# Fitting an antibody to a bacterial prolyl isomerase

How does an antibody grip a surface where small nonpolar patches lie among polar side chains and exposed backbone? Covering the patches releases water, but each polar group buried with them needs a new partner. Our target, a bacterial peptidyl-prolyl cis-trans isomerase, poses this problem across strands, loops and a short stretch of helix.

Target sequence: MSRQKLPSGLKIKDTQVGTGAVAERGKLVTIHYRCWQNKGESCGNSHETGQPYSFILGRRQAIAGLEYGVEGMKIGGIRQIVVSPHLAYGKNKVAGLPANAALRFEIELLNIQSPDPHQIPTTK

Starting antibody Fv: VH: EVQLVQSGAEVKKPGESLRISCKGSGYTFTKSAISWVRQMPGKGLEWMGRIFLKSGKTNYSPSFQGHVTLSADKSISTAYLQWSSLKASDTAIYYCARMYLTYKKNSESWGQGTLVTVSS VL: DIQMTQSPSSLSASVGDRVTITCRASQSIGYQFNWYQQKPGKAPKLLIYAALILASGVPSRFSGRLSGTDFTLTISSLQPEDFATYYCQQTGELPQTFGQGTKVEIK

All complexes here are modelled, and the outcomes drawn from them are computed rather than measured. Numbering is sequential along each chain. Each variant is made from, and compared with, the best design so far, the incumbent.

## The central loop and neighbouring strands

What follows from heavy-chain T102->P + Y103->I + light-chain T91->Q? T102 grazes target E108 and L110, Y103 rests on target I75 and G76, and T91 hydrogen-bonds to target Q51.

Predicted affinity falls. I103 finds no lasting partner, P102 only brushes the target, and Q91 reaches Q51 through a backbone hydrogen bond. Lost packing or a proline-constrained loop could be responsible.

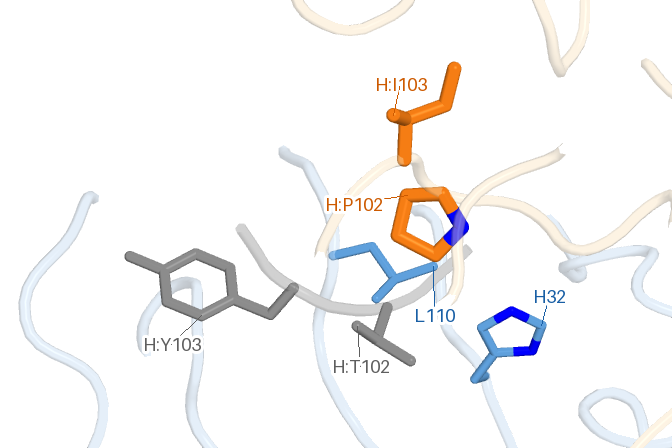
Heavy-chain Y103->I + T102->P are overlaid near target H32 and L110, with old side chains gray, new ones orange and target residues blue. In every panel, a dashed line is a polar contact in that particular model; the text goes by what most predictions agree on, which may be fewer bonds.

And heavy-chain S32->M + T102->S + light-chain T91->Y? S32 lies against target E48, T102 skims the surface, and T91 has its bond to target Q51.

This variant is expected to hurt. Y91 touches Q51 without the hydrogen bond, M32 makes only glancing contact, and S102 stays marginal. Small polar groups may suit positions 32 and 91 better than bulk.

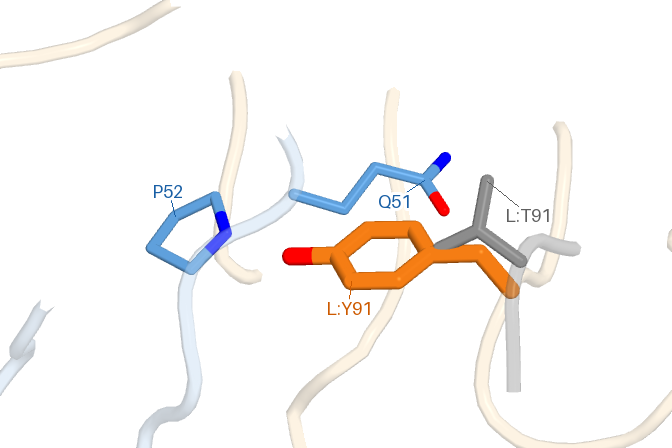
Light-chain T91->Y is shown beside target Q51 and P52.

How about heavy-chain Y103->L + light-chain A50->L + I53->E? Y103 meets target I75 and G76, A50 scarcely reaches target T30 and S54, and I53 covers target T30 and N111.

Computed binding goes up, and this becomes the incumbent. L103 settles on target T30, L110 and N111, while E53 withdraws to graze target Q113. L50 covers target P52, and heavy-chain L101 gains a backbone bond to target G50. Better nonpolar packing plausibly outweighs a lost salt bridge between light-chain R65 and target D116, though no single change can claim the credit.

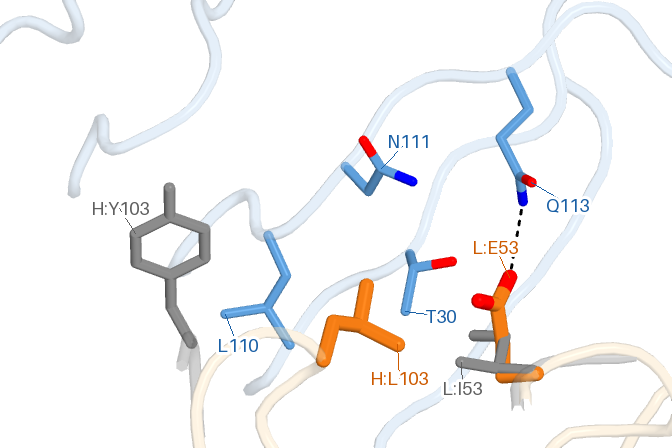
Heavy-chain Y103->L + light-chain I53->E are overlaid near target T30, L110, N111 and Q113.

What do two aromatics do, in heavy-chain L101->F + light-chain E93->Y? L101 contacts target P52 and bonds through its backbone to target H32 and G50; E93 forms a salt bridge with target K124.

The pair is predicted to be deleterious. F101 keeps leucine's contacts, but Y93 has no stable partner, and heavy-chain Y100 and L103 lose packing. The missing charge pair or a disturbed loop may explain it.

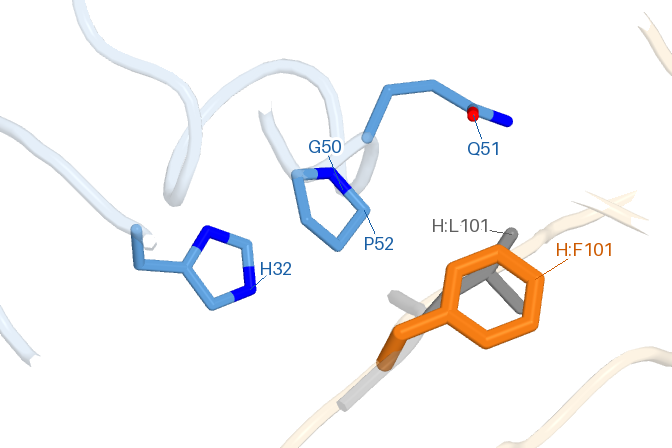
Heavy-chain L101->F appears with target H32, G50, Q51 and P52.

Where does heavy-chain S32->N + light-chain L50->I lead? S32 now only brushes target H47, E48 and G50, while L50 sits on target P52.

Predicted affinity rises, and both changes pass into the incumbent. N32 hydrogen-bonds to the backbone of target H47, I50 touches target Q51 as well as P52, and light-chain N34 gains a bond to Q51. The amide's longer reach and isoleucine's branching near the backbone may both improve the fit.

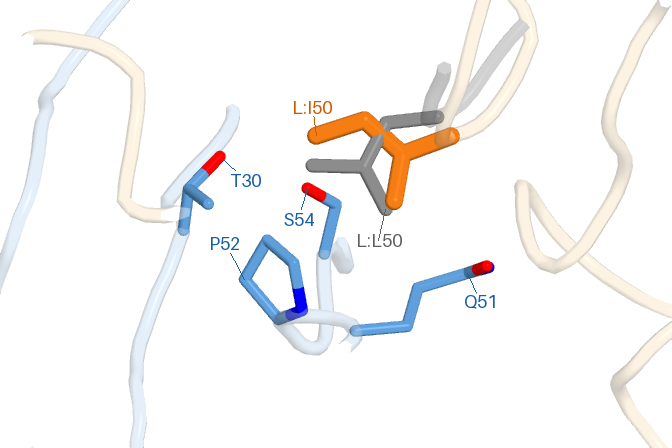
Light-chain L50->I is drawn among target T30, Q51, P52 and S54.

## The helix and the strand face under CDR-L1

What comes of heavy-chain A33->W + light-chain Y31->F? A33 pairs its backbone with that of target E48, and Y31 lies across target L28, S54, F55 and P121.

Computed binding goes down sharply. Both positions keep their contacts and even add some, so local packing does not explain it. Heavy-chain F52, M99 and Y100 lose contacts, suggesting that tryptophan crowds its neighbours, though tyrosine's hydroxyl may also matter.

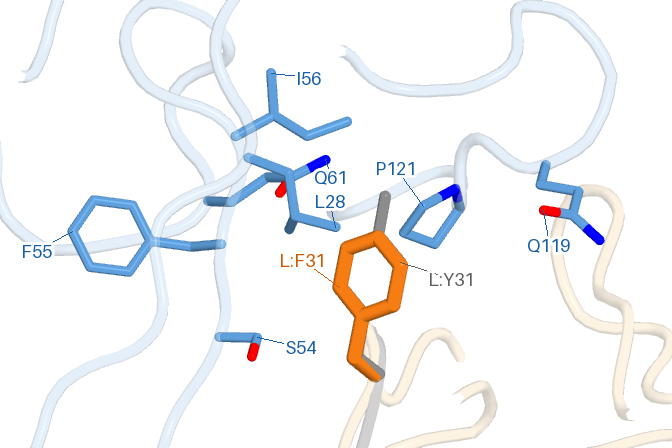
Light-chain Y31->F faces target L28, S54, F55, I56 and P121.

How do aliphatic side chains fare in light-chain Y31->V + Q32->L? Y31 covers the patch around target F55, and Q32 leans on target Y53.

They are predicted to be strongly deleterious. The complex cannot be modelled reliably, so there are no new contacts to read. Valine may simply be too small to replace the ring.

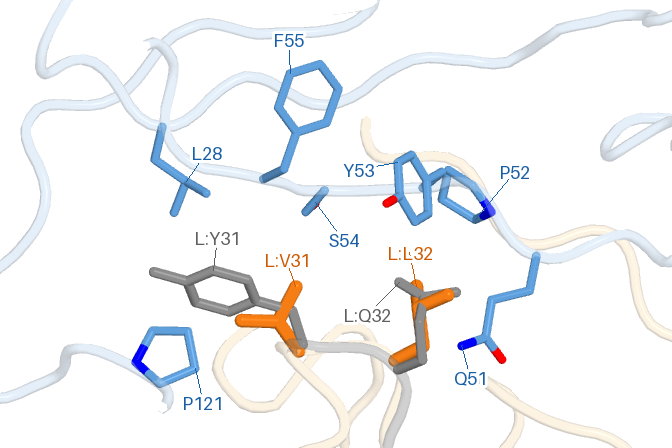
Light-chain Y31->V + Q32->L are laid onto the incumbent's pose near target L28, Y53, S54, F55 and P121.

What about light-chain Y31->G + E53->S? This removes the ring from the same patch and shortens a side chain that hardly reaches target Q113.

Predicted affinity falls steeply. The antibody shifts, G31 makes a backbone bond to target S54, and S53 remains peripheral. That bond apparently cannot replace broad packing.

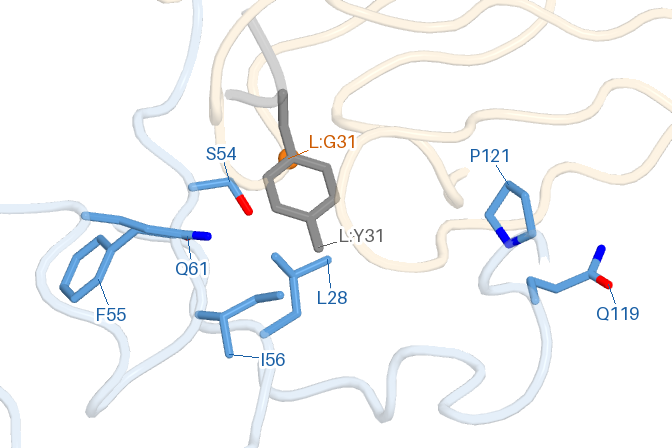
Light-chain Y31->G is shown against target L28, S54, F55 and P121.

Which way does light-chain L52->Y + E53->D move things? L52 just skirts target L28 and Q119, as E53 does target Q113.

It is expected to hurt badly, even though Y52 now presses on L28 and Q119 and D53 hydrogen-bonds to Q113. Light-chain Y31 loses target F55, and heavy-chain M99 and L103 lose target G50 and T30, respectively. Gains at the rim may come by unseating the centre.

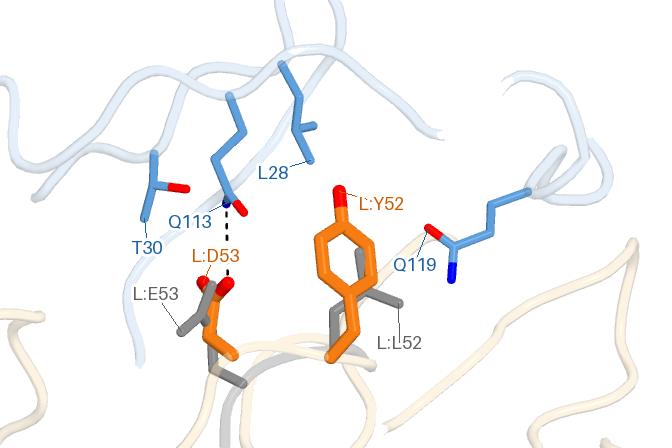
Light-chain L52->Y + E53->D appear beside target L28, T30, Q113 and Q119.

## CDR-H3, CDR-L1 and the target's tail

What happens with heavy-chain Y100->P + light-chain Y31->D? Y100 nestles against target H32 and H47 and hydrogen-bonds to the latter; Y31 spans target L28, S54, F55 and P121.

Computed binding drops a long way, and no trustworthy arrangement of the complex emerges. Losing both rings, constraining a loop and bringing charge to a largely nonpolar patch are all possible causes.

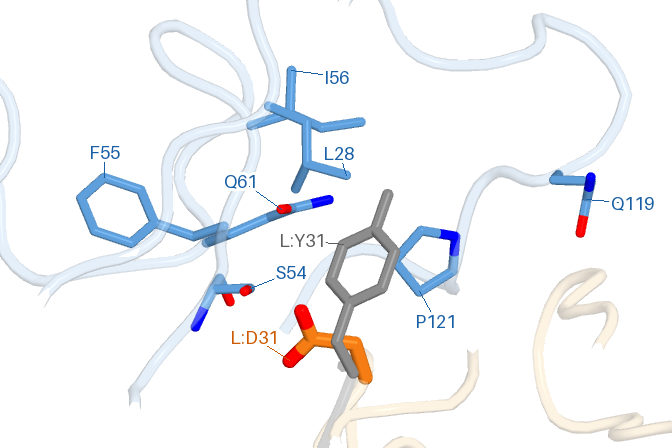
Light-chain Y31->D is placed on the incumbent's pose near target L28, S54, F55 and P121.

And heavy-chain T30->S + light-chain Y31->S + Y49->F? Heavy-chain T30 has no regular partner, Y31 occupies its patch, and Y49 touches target P52.

This set is predicted to be highly deleterious. S30 stays free and F49 keeps P52, but S31 merely grazes target S54, and light-chain bonds to target T122 disappear. Losing the ring at 31 is the likeliest cause.

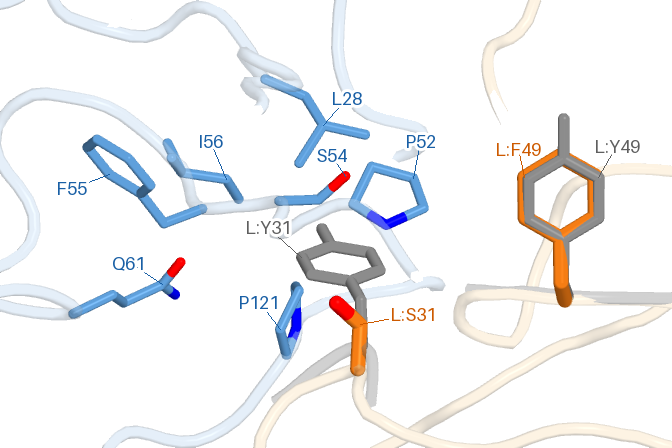
Light-chain Y31->S + Y49->F are drawn with target L28, P52, S54, F55 and P121.

What would you expect from heavy-chain Y100->G + light-chain Y31->F? The first tyrosine engages target H32 and H47, the second the patch around target F55.

Predicted affinity falls far. F31 retains the patch and adds target I56, whereas G100 only skims target G50, and light-chain backbone bonds to target Q119 and T122 vanish. Suspicion rests mainly on position 100, though phenylalanine is not cleared.

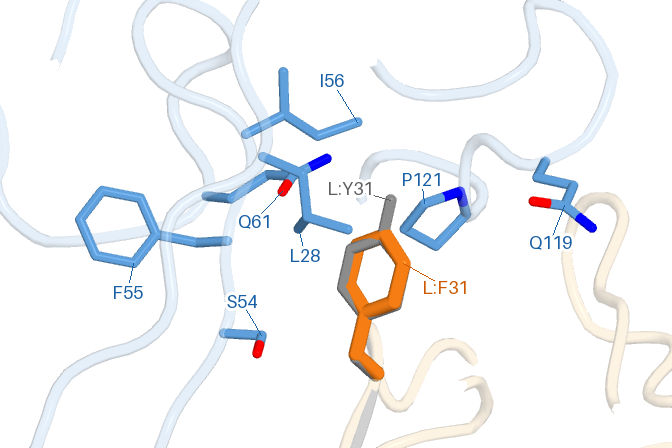
Light-chain Y31->F sits beside target L28, S54, F55, I56 and P121.

How does heavy-chain F52->N + Y100->Q + light-chain S28->A turn out? F52 covers target E48 and T49, Y100 meets the target's H32 and H47, and S28 touches target K124 and bonds to the backbone of target T122.

These changes are expected to hurt greatly. N52 gains a hydrogen bond to E48 but leaves T49, Q100 holds nothing steadily, and A28 touches T122 without bonding. Amides seem poor substitutes for these rings.

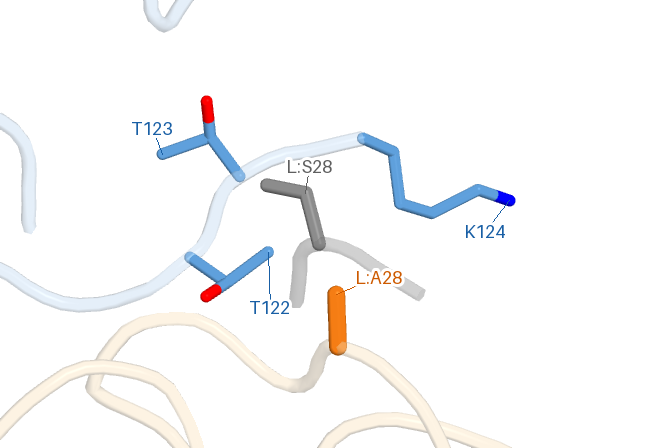
Light-chain S28->A is shown with target T122, T123 and K124.

## The rim of the central loop

What results from heavy-chain L103->R + light-chain Y49->P? L103 lies on target T30, L110 and N111, and Y49 on target P52.

Computed binding goes down markedly. R103 keeps L110 but otherwise reaches to target G76, P49 loses contact, and light-chain N34 and I50 let go of target Q51. Arginine may fit leucine's site poorly, and proline may distort the framework.

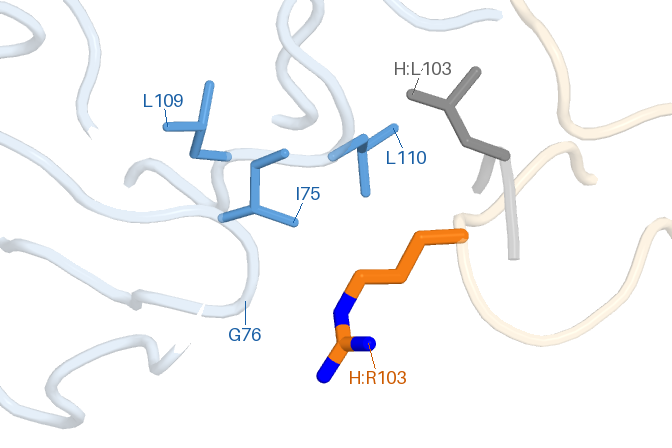
Heavy-chain L103->R is overlaid near target I75, G76, L109 and L110.

What of light-chain N34->Y + Y49->E? N34 hydrogen-bonds to target Q51, and Y49 flanks target P52.

Predicted affinity falls heavily. Y34 makes only faint contact with Q51 and P52, E49 has no lasting partner, and CDR-H3 loses packing. Probably the ring cannot mimic the amide's bond, and a carboxylate suits the nonpolar proline poorly.

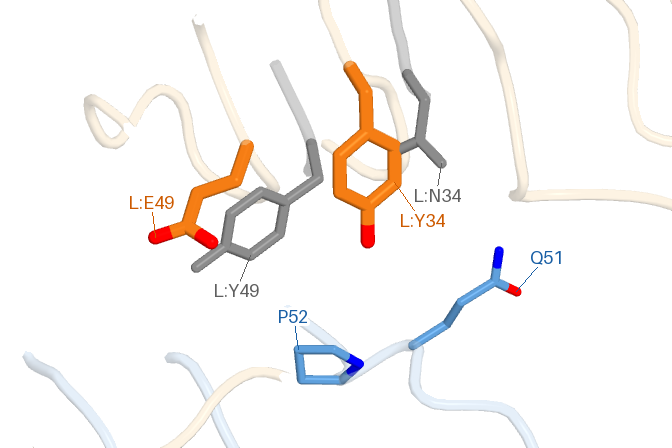
Light-chain N34->Y + Y49->E appear next to target Q51 and P52.

## The whole interface

The best design carries heavy-chain S32->N + Y103->L + light-chain A50->I + I53->E, and its predicted binding is far better than that of the starting antibody.

Final sequence: VH: EVQLVQSGAEVKKPGESLRISCKGSGYTFTKNAISWVRQMPGKGLEWMGRIFLKSGKTNYSPSFQGHVTLSADKSISTAYLQWSSLKASDTAIYYCARMYLTLKKNSESWGQGTLVTVSS VL: DIQMTQSPSSLSASVGDRVTITCRASQSIGYQFNWYQQKPGKAPKLLIYIALELASGVPSRFSGRLSGTDFTLTISSLQPEDFATYYCQQTGELPQTFGQGTKVEIK

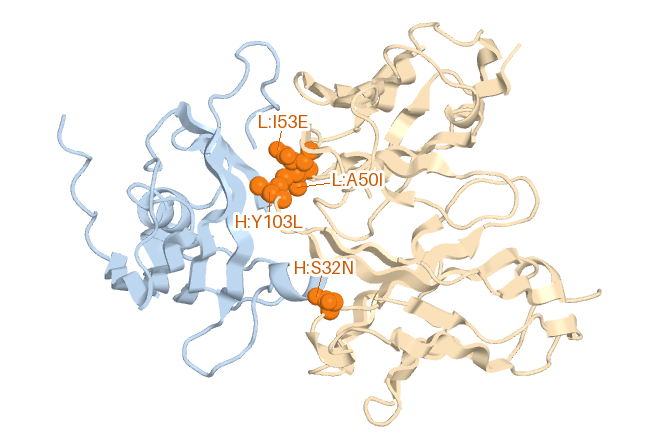
The final complex shows the target in pale blue, the binder in pale orange and the changed side chains as orange spheres.

So what does this target want? On the heavy chain, the predictions favor leucine at 103 against target T30, L110 and N111. Along the target's helix they favor an amide at heavy-chain 32, a small residue at 33, and aromatics at 52 and 100.

On the light chain, they favor tyrosine at 31 over target L28, S54, F55 and P121, and small hydrogen-bonding side chains at 34 and 91 for target Q51 and at 28 for the target's tail. A ring at 49 and a branched aliphatic residue at 50 cover target P52.

The predictions disfavor stripping away these rings, putting proline in CDR-H3 or at light-chain 49, and adding bulk that wins local contacts at its neighbours' expense. Because every variant combines changes, each preference remains an inference.